# Interface mutations in a nanobody against a Deinococcus sigma factor

A tryptophan, with its broad indole ring, marked the helical binding site on the target, a putative RNA polymerase sigma factor from Deinococcus. It shared the site with several leucines and a mixture of polar and charged residues. Every structure and binding outcome described here was computed rather than measured.

Target sequence: MRASTEMSTLSDAELLCALAQNELEALRELHRRYARLLYAMAERSKVPDPEARVQETWLQIMRQAHCHASTSLEARMWLIGTAQRVLMPQEQRLATSALLTA

Starting nanobody (VHH): QVQLQESGGGTVQPGGSLKLSCSAAPEIYSRISAMGWFRQAPGQEREFVAGIILGLGLPYYADSVKGRFTISRDNAMNAVYLQMNSVKAEDTAVYYCAAARRSVLSDDPDEYDYWGQGTQVTVSS

This is the structural model for those sequences.
């Protein structure tokens, strides 16, 4: 009972930690907190398919949640930074991705 | 001009199983990001049952159906399914398919942009 019904009381950092442990209720609570902000960011970026970019952002948050603990960023800034990277123009994203995998 | 089409409704015994389907017209399926199911019994408000974010495959359930119902998607068929297991008398309702252009993990019917006409599910012995 304890973990899943109390997600609304956890900090963003605790939610990212839970998501890194595959607790998908943490994703649902992060989505509740951040979905409107991510849509606003995508609309302001004028990307051609803002919903696809928002969905890609959530995939990256899921994939990289375990990395947050090794940074000094506050969880909110980490989440926003992830969104900003995904919302970069496609040419910049491909160049950045190639550097990270090289 | 049907945008969402439900099928699979019918009569089922308590404890039995039933599978509902909802197909979306191809032109709206490319524009929607979430689909789900609501239900309405006579004299009651529509109540959220289950939803899924299509791009993530992330399901969401009302507490009353958790562990008994499973929502799934088939992007090739432009469809979602609701597998109803261990059905109870209180599951008797008209079931409505709903879809939203934005990813929605909400039980608020006002956040959904498209609605089907409904399919009757009756749980009776």
């Amino acid at each position: 009972m304890r973990a899943s019904t109390e997600m609304s009381t956890l900090s963003d950092a605790e939610l990212l930690c839970a998501l890194a442990q595959n607790e998908l209720e943490a994703l649902r609570e992060l989505h509740r907190r951040y979905a409107r902000l991510l849509y606003a960011m995508a609309e302001r970026s004028k990307v051609p398919d803002p919903e696809a970019r928002v969905q890609e952002t959530w995939l990256q948050i899921m994939r990289q949640a375990h990395c947050h603990a090794s940074t000094s960023l506050e969880a909110r800034m980490w989440l926003i930074g992830t969104a900003q990277r995904v919302l970069m123009p496609q040419e910049q994203r491909l160049a950045t991705s190639a550097l990270l995998t090289a | 001009q049907v945008q969402l089409q439900e099928s699979g409704g019918g009569t089922v015994q308590p404890g039995g199983s039933l599978k509902l389907s909802c197909s979306a017209a191809p032109e709206i399926y490319s524009r929607i990001s979430a689909m789900g199911w609501f239900r309405q019994a006579p004299g009651q408000e529509r109540e959220f049952v289950a939803g899924i974010i299509l791009g993530l495959g992330l399901p969401y359930y009302a507490d009353s159906v958790k562990g008994r119902f499973t929502i799934s998607r088939d992007n090739a068929m432009n469809a979602v399914y609701l597998q109803m297991n261990s059905v109870k008398a209180e599951d008797t309702a008209v079931y409505y398919c709903a879809a939203a252009r934005r990813s929605v993990l909400s039980d608020d019917p006002d956040e959904y942009d498209y609605w089907g006409q409904g399919t009757q599910v009756t749980v009776s012995s």

Residues were numbered sequentially along each chain, without an antibody scheme. In the starting model, the binder's CDR2 loop touched target Trp58, Leu59 and Leu27, CDR1 reached target Glu51, and CDR3 formed salt bridges with target Glu43 and Arg36. Each candidate was made from, and compared with, the template, meaning the best design so far. All mutations were in the binder.

## 1. S33H, G55E and Y60F

Binder Ser33 in CDR1 had hydrogen-bonded to target Glu51, while in CDR2, Gly55 had grazed target Gln55 and Tyr60 had rested against target Arg28. Replacing all three gave a poorer predicted binder, and the starting design remained the template. No reliable pose emerged. Larger side chains at positions 33 and 55 may have crowded the interface, but no mutation could be singled out.

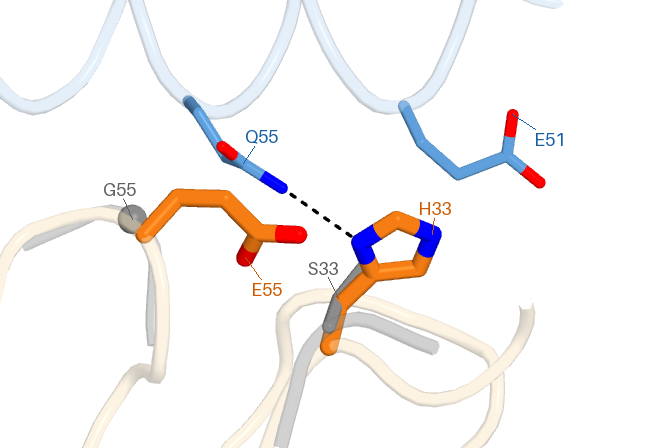
S33H and G55E near target Glu51 and Gln55, with old side chains in gray, new ones in orange and target residues in blue. These views use one predicted model apiece and draw its polar contacts as dashes; only those that persist from model to model count as bonds in the text.

## 2. S33N

Binder Ser33, the hydrogen-bond partner of target Glu51, exchanged its hydroxyl for a longer amide. The candidate was a poorer predicted binder and could not be placed with confidence. Asparagine can also form hydrogen bonds, but that ability was apparently insufficient in the surroundings this template provided.

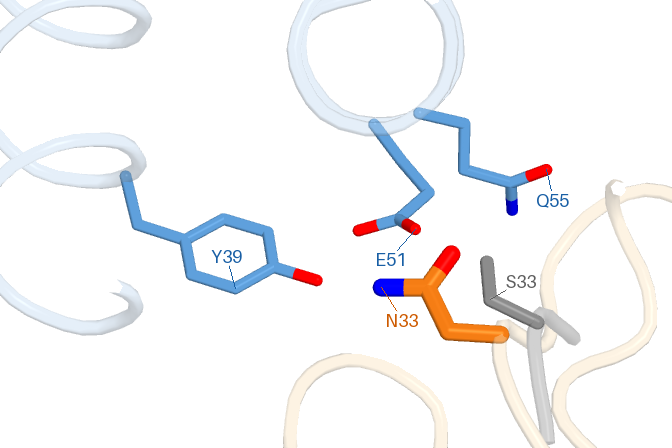
S33N overlaid on the template's pose, with target Tyr39, Glu51 and Gln55.

## 3. S33R, I53L and L105S

Arginine replaced binder Ser33 opposite target Glu51. Two binder residues near target His31 also changed: Ile53 in CDR2, which had pressed against it, and Leu105 in CDR3, which had only brushed it. A poorer predicted binder resulted, with no dependable pose. Placing a positive charge near the glutamate was evidently not enough in this combination.

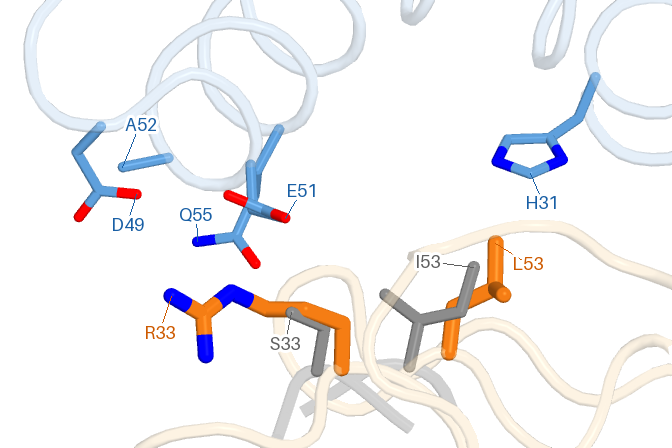
S33R and I53L beside target His31, Asp49, Glu51 and Gln55.

## 4. L56I, R102I and S103Y

Binder Leu56 had lain against target Trp58 and Leu59. In CDR3, Arg102 had contacted target Tyr39 and formed a salt bridge with Glu43, while binder Ser103 had made backbone hydrogen bonds to target Tyr39 and Glu51. The triple mutant was a poorer predicted binder. Its placement was uncertain, although isoleucine could not have preserved the salt bridge, which was one plausible cost.

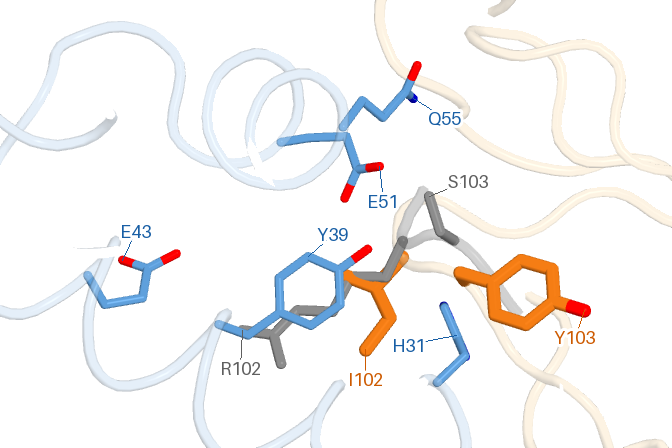
S103Y and R102I superimposed on the template's pose, near target Tyr39, Glu43 and Glu51.

## 5. L56N, L58K and R101H

Polar residues replaced binder Leu56 and Leu58, which together had covered target Trp58, Leu59 and Leu27. Histidine replaced binder Arg101, a marginal neighbor of target Glu51. These mutations made a poorer predicted binder without a well-defined pose. An amide and a charged amine probably suited the nonpolar patch less well than leucines, though R101H may also have contributed.

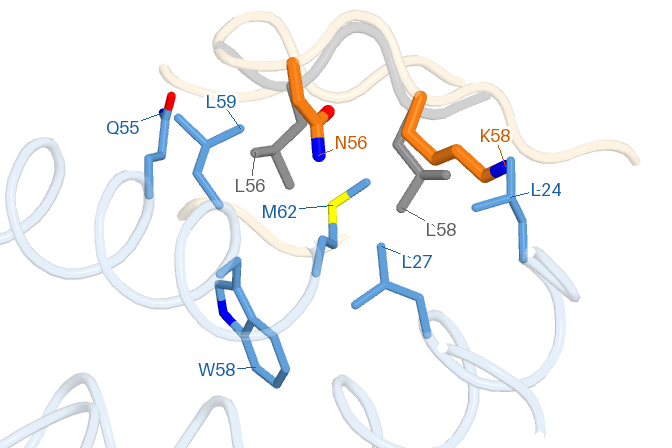
L56N and L58K laid onto the template's pose, with target Leu27, Trp58, Leu59 and Met62.

## 6. I32V, L58I and L105M

Binder Ile32 in CDR1 had made no consistent contact, Leu58 had leaned on target Leu27, and Leu105 had skimmed target His31. Each was exchanged for another hydrophobic residue. The result was a poorer predicted binder with no trustworthy pose, and the contacts offered no explanation.

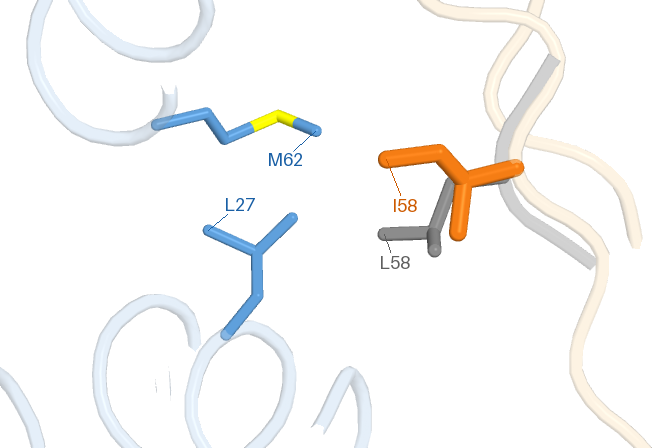
L58I overlaid on the template's pose, beside target Leu27 and Met62.

## 7. S33W, I53N and L105Y

Aromatic residues replaced binder Ser33, bonded to target Glu51, and binder Leu105, at the edge of target His31. Binder Ile53, in firmer contact with that histidine, became asparagine. This candidate was a poorer predicted binder than the template, and its position remained unresolved. Tryptophan may have been too bulky for the serine's place, but its effect was not isolated.

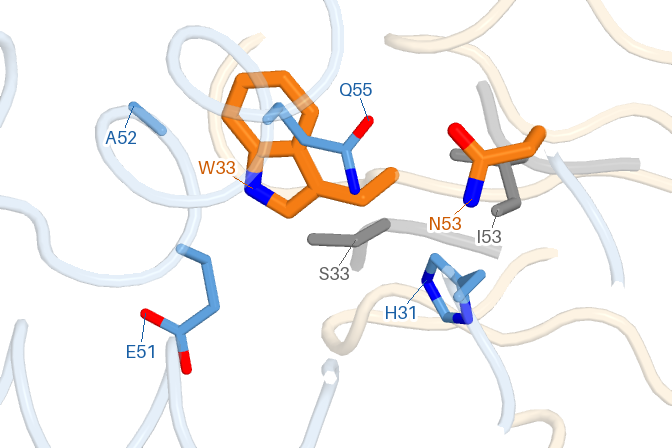
S33W and I53N with target His31, Glu51, Ala52 and Gln55.

## 8. L105D

A negatively charged aspartate replaced binder Leu105, which had scarcely reached target His31. Predicted binding was essentially unchanged, and the template was retained. Asp105 made only glancing contact with target His31 and Arg32, suggesting that this position contributed little in the starting pose.

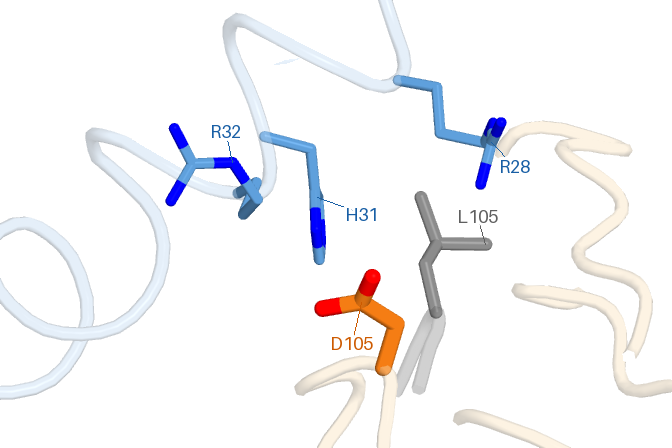
L105D near target Arg28, His31 and Arg32.

## 9. S103W

Binder Ser103, which had formed backbone hydrogen bonds to target Tyr39 and Glu51, became tryptophan. The mutation produced a poorer predicted binder that lacked a reliable pose. Backbone bonds require a close approach, which the large indole may have obstructed.

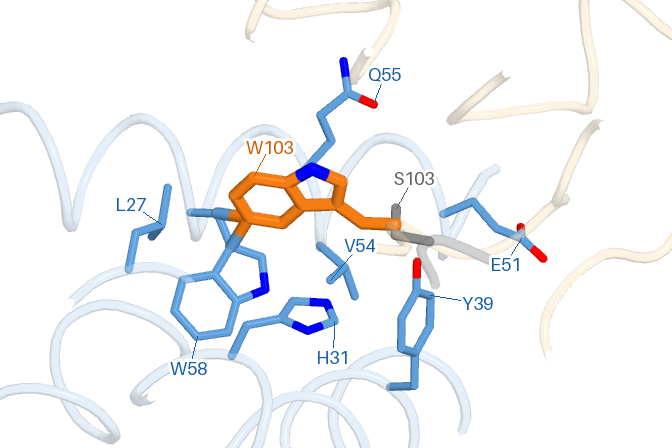
S103W among target His31, Tyr39, Glu51, Val54 and Trp58.

## 10. S33P, P59L and R102L

Binder Ser33 had bonded to target Glu51, Pro59 in CDR2 had grazed target Arg28, and Arg102 had engaged target Tyr39 and Glu43. With all three replaced, the nanobody was a poorer predicted binder and could not be positioned reliably. Losing both the serine hydroxyl and the arginine charge plausibly left the target glutamates without suitable partners.

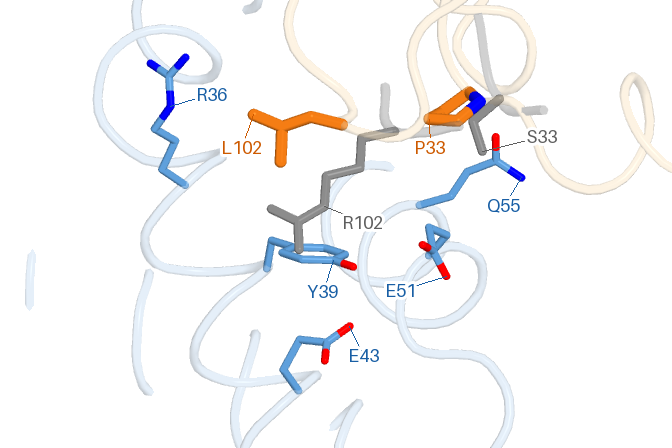
R102L and S33P with target Tyr39, Glu43, Glu51 and Gln55.

## 11. R102N

Asparagine replaced binder Arg102, which had lain against target Tyr39 while pairing with Glu43. This mutation alone made a poorer predicted binder. No convincing pose was obtained, but a short, neutral amide could not form the salt bridge, so arginine's reach and charge probably mattered.

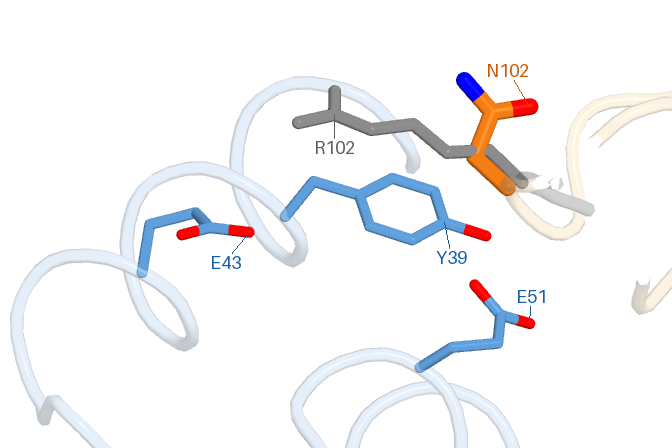
R102N superimposed on the template's pose, with target Tyr39, Glu43 and Glu51.

## 12. S33N, P59A and V104L

Binder Ser33 had hydrogen-bonded to target Glu51, Pro59 had brushed target Arg28, and Val104 in CDR3 had lacked a steady partner. The candidate was a far better predicted binder and became the template, carrying all three mutations forward.

In a shifted pose, Asn33 hydrogen-bonded to target Tyr39, Gln55 and the Glu51 backbone, and binder Leu104 settled against target His31. Binder Leu56 and Leu58 gained target Met62 while leaving Trp58 and Leu27, respectively. Binder Arg101 formed a salt bridge with target Glu51, and binder Tyr60 parted from target Arg28. Because S33N alone had been unfavorable, its amide network probably depended on one or both accompanying mutations, perhaps through the longer reach of Leu104.

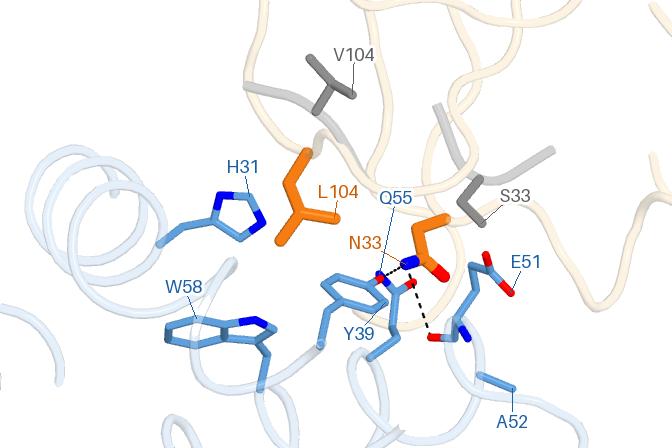
S33N and V104L with target His31, Tyr39, Glu51 and Gln55.

## 13. L56Y, R102Y and L105V

In the new template, binder Leu56 touched target Leu59 and Met62, and binder Leu105 nestled against target Leu24, Leu27 and Arg28. Binder Arg102 bridged target Glu43 and Glu51, lay against Tyr39 and made a backbone hydrogen bond to His31. Mutating all three yielded a far poorer predicted binder with no credible pose. Loss of the salt bridges was a likely cause, possibly compounded by altered packing at both leucine positions.

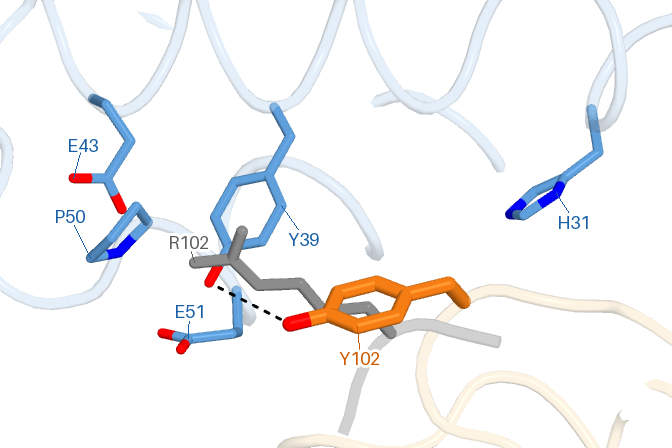
R102Y beside target His31, Tyr39, Glu43 and Glu51.

## 14. N33G

Glycine removed the side chain of binder Asn33, which had hydrogen-bonded to target Tyr39, Gln55 and the Glu51 backbone. The nanobody became a far poorer predicted binder. Gly33 hardly reached target Glu51, and the pose moved: CDR2 regained target His31, Trp58 and Leu27 but lost Leu59 and Met62. This partial return to the starting contacts suggested that the amide helped hold the template's orientation.

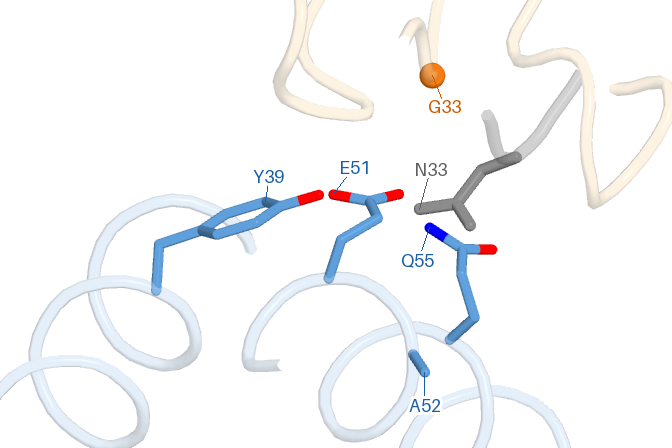
N33G near target Tyr39, Glu51, Ala52 and Gln55.

## 15. L54G, L58Y and L104R

Binder Leu54 in CDR2 had skimmed target Gln55, Leu58 had contacted target Leu24 and Met62, and Leu104 had rested on target His31. Their replacement gave a far poorer predicted binder whose placement was uncertain. Extra loop flexibility, a bulky ring at the nonpolar patch and a charge beside the histidine could each have contributed.

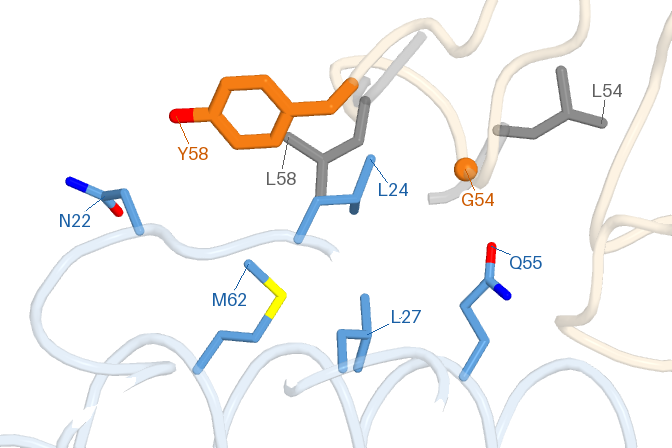
L58Y and L54G laid onto the template's pose, with target Leu24, Leu27, Gln55 and Met62.

## 16. L54S

Serine replaced binder Leu54, which had made only light contact with target Gln55. The candidate was a poorer predicted binder. Ser54 still grazed that glutamine, but binder Asn33 lost its packing against target Glu51. The leucine may therefore have acted indirectly, supporting the neighboring CDR1 loop.

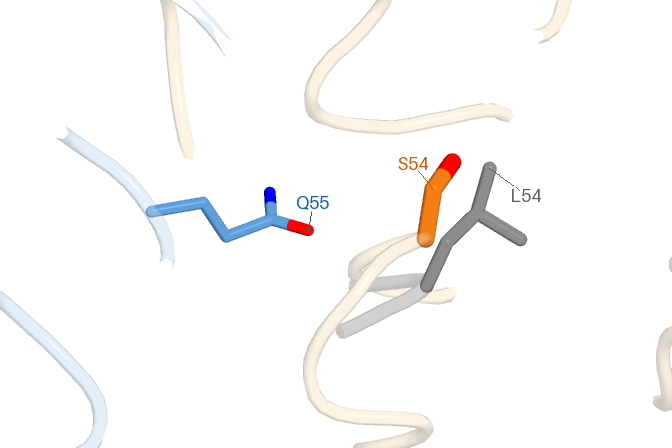
L54S beside target Gln55.

## 17. N33H, I53W and L105Q

Binder Asn33 had linked target Tyr39, Glu51 and Gln55, Ile53 had brushed target Leu27 and Gln55, and Leu105 had covered target Leu24, Leu27 and Arg28. Together, the mutations made a poorer predicted binder.

The pose shifted, with His33 and Trp53 both hydrogen-bonding to target Gln55 and the new indole also meeting target Leu27 and Trp58. Gln105 lay against target Arg28 and His31, and binder Glu111 paired with target Arg36. These gains apparently failed to offset the losses: position 33 no longer bonded to target Tyr39 or the Glu51 backbone, position 105 left the target leucines, and target His31 lost its bond to binder Arg102 and its packing with Leu104.

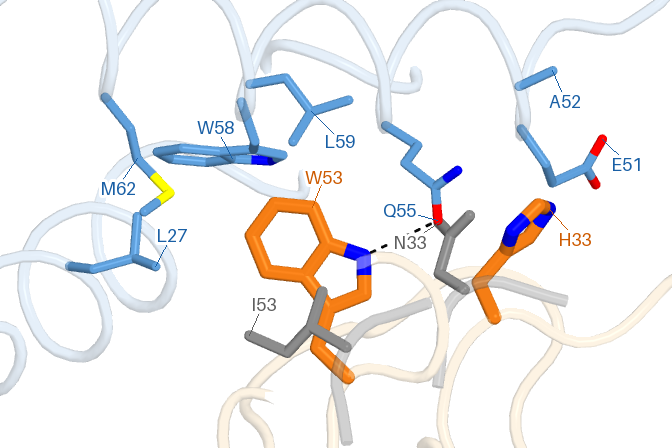
N33H and I53W with target Leu27, Glu51, Gln55 and Trp58.

## 18. N33H, R102K and L104S

Histidine replaced binder Asn33 among target Tyr39, Glu51 and Gln55. Lysine replaced binder Arg102, the partner of target Glu43 and Glu51, and serine replaced binder Leu104 against target His31. A far poorer predicted binder emerged, with no dependable pose. Keeping a positive charge at position 102 was thus insufficient in this combination, although lysine's own effect remained unknown.

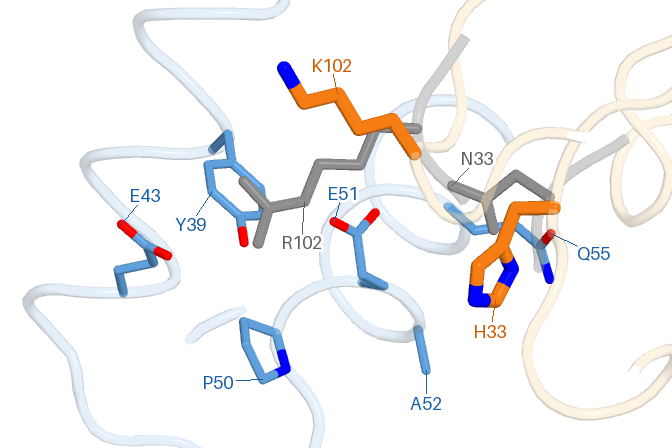
N33H and R102K near target Tyr39, Glu43, Glu51 and Gln55.

## 19. L58I

Binder Leu58, in contact with target Leu24 and Met62, became its isomer isoleucine. This candidate was a better predicted binder and replaced the template. Ile58 touched the same residues, so the contacts did not explain the gain, though branching nearer the backbone may have improved the fit. The same mutation had appeared in candidate 6, a poorer predicted binder, but with other mutations and on a different template.

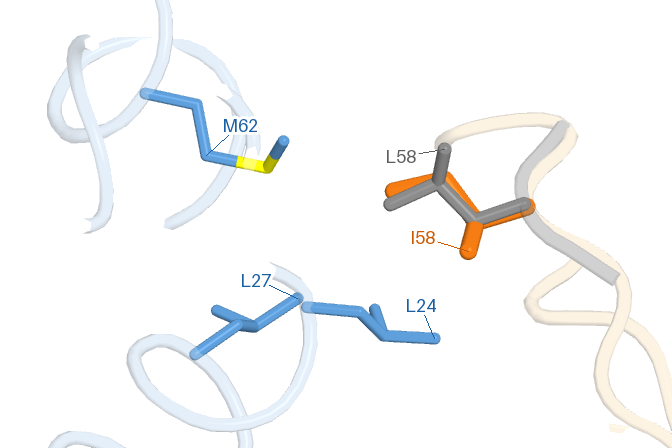
L58I beside target Leu24, Leu27 and Met62.

## The final design and the target's preferences

Candidate 19 was the best design overall, carrying S33N, L58I, P59A and V104L. It was a far better predicted binder than the starting nanobody, and its interface was modelled with moderate confidence.

Final sequence: QVQLQESGGGTVQPGGSLKLSCSAAPEIYSRINAMGWFRQAPGQEREFVAGIILGLGIAYYADSVKGRFTISRDNAMNAVYLQMNSVKAEDTAVYYCAAARRSLLSDDPDEYDYWGQGTQVTVSS

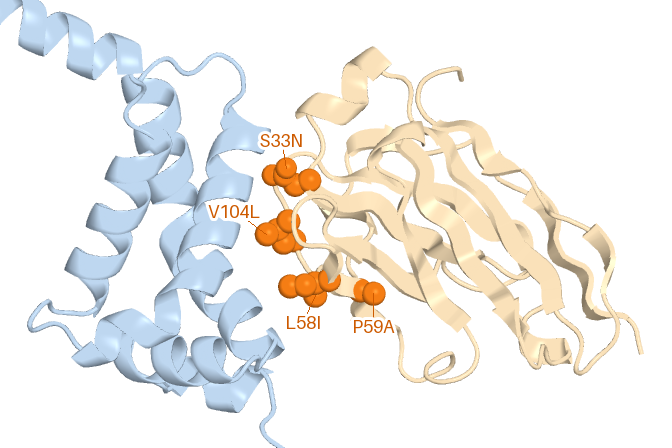
The whole final complex, with the target in pale blue, the binder in pale orange and side chains that differ from the start as orange spheres.

On the polar part of the site, the predictions favored asparagine at binder position 33, bonding to target Tyr39, Gln55 and the Glu51 backbone, but only in designs that also carried Ala59 and Leu104. They favored a long, positively charged arginine at position 102 to span target Glu43 and Glu51. Binder Arg101 added a salt bridge to target Glu51, and the backbone of binder Gly55 bonded to target Gln55.

Elsewhere, the preferred design used medium-sized aliphatic side chains: Leu56 against target Leu59 and Met62, Ile58 against target Leu24 and Met62, Leu104 against target His31, and Leu105 against target Leu24, Leu27 and Arg28.

Single mutations argued against removing the amide at binder position 33, putting a short neutral residue at 102, placing tryptophan at 103 or exchanging Leu54 for serine. Combinations that put aromatic or polar residues at 56 or 58 were also disfavored, though the causes were not separated. Overall, the predictions favored an amide and arginines facing the target's polar residues, with aliphatic packing across its leucines and methionine.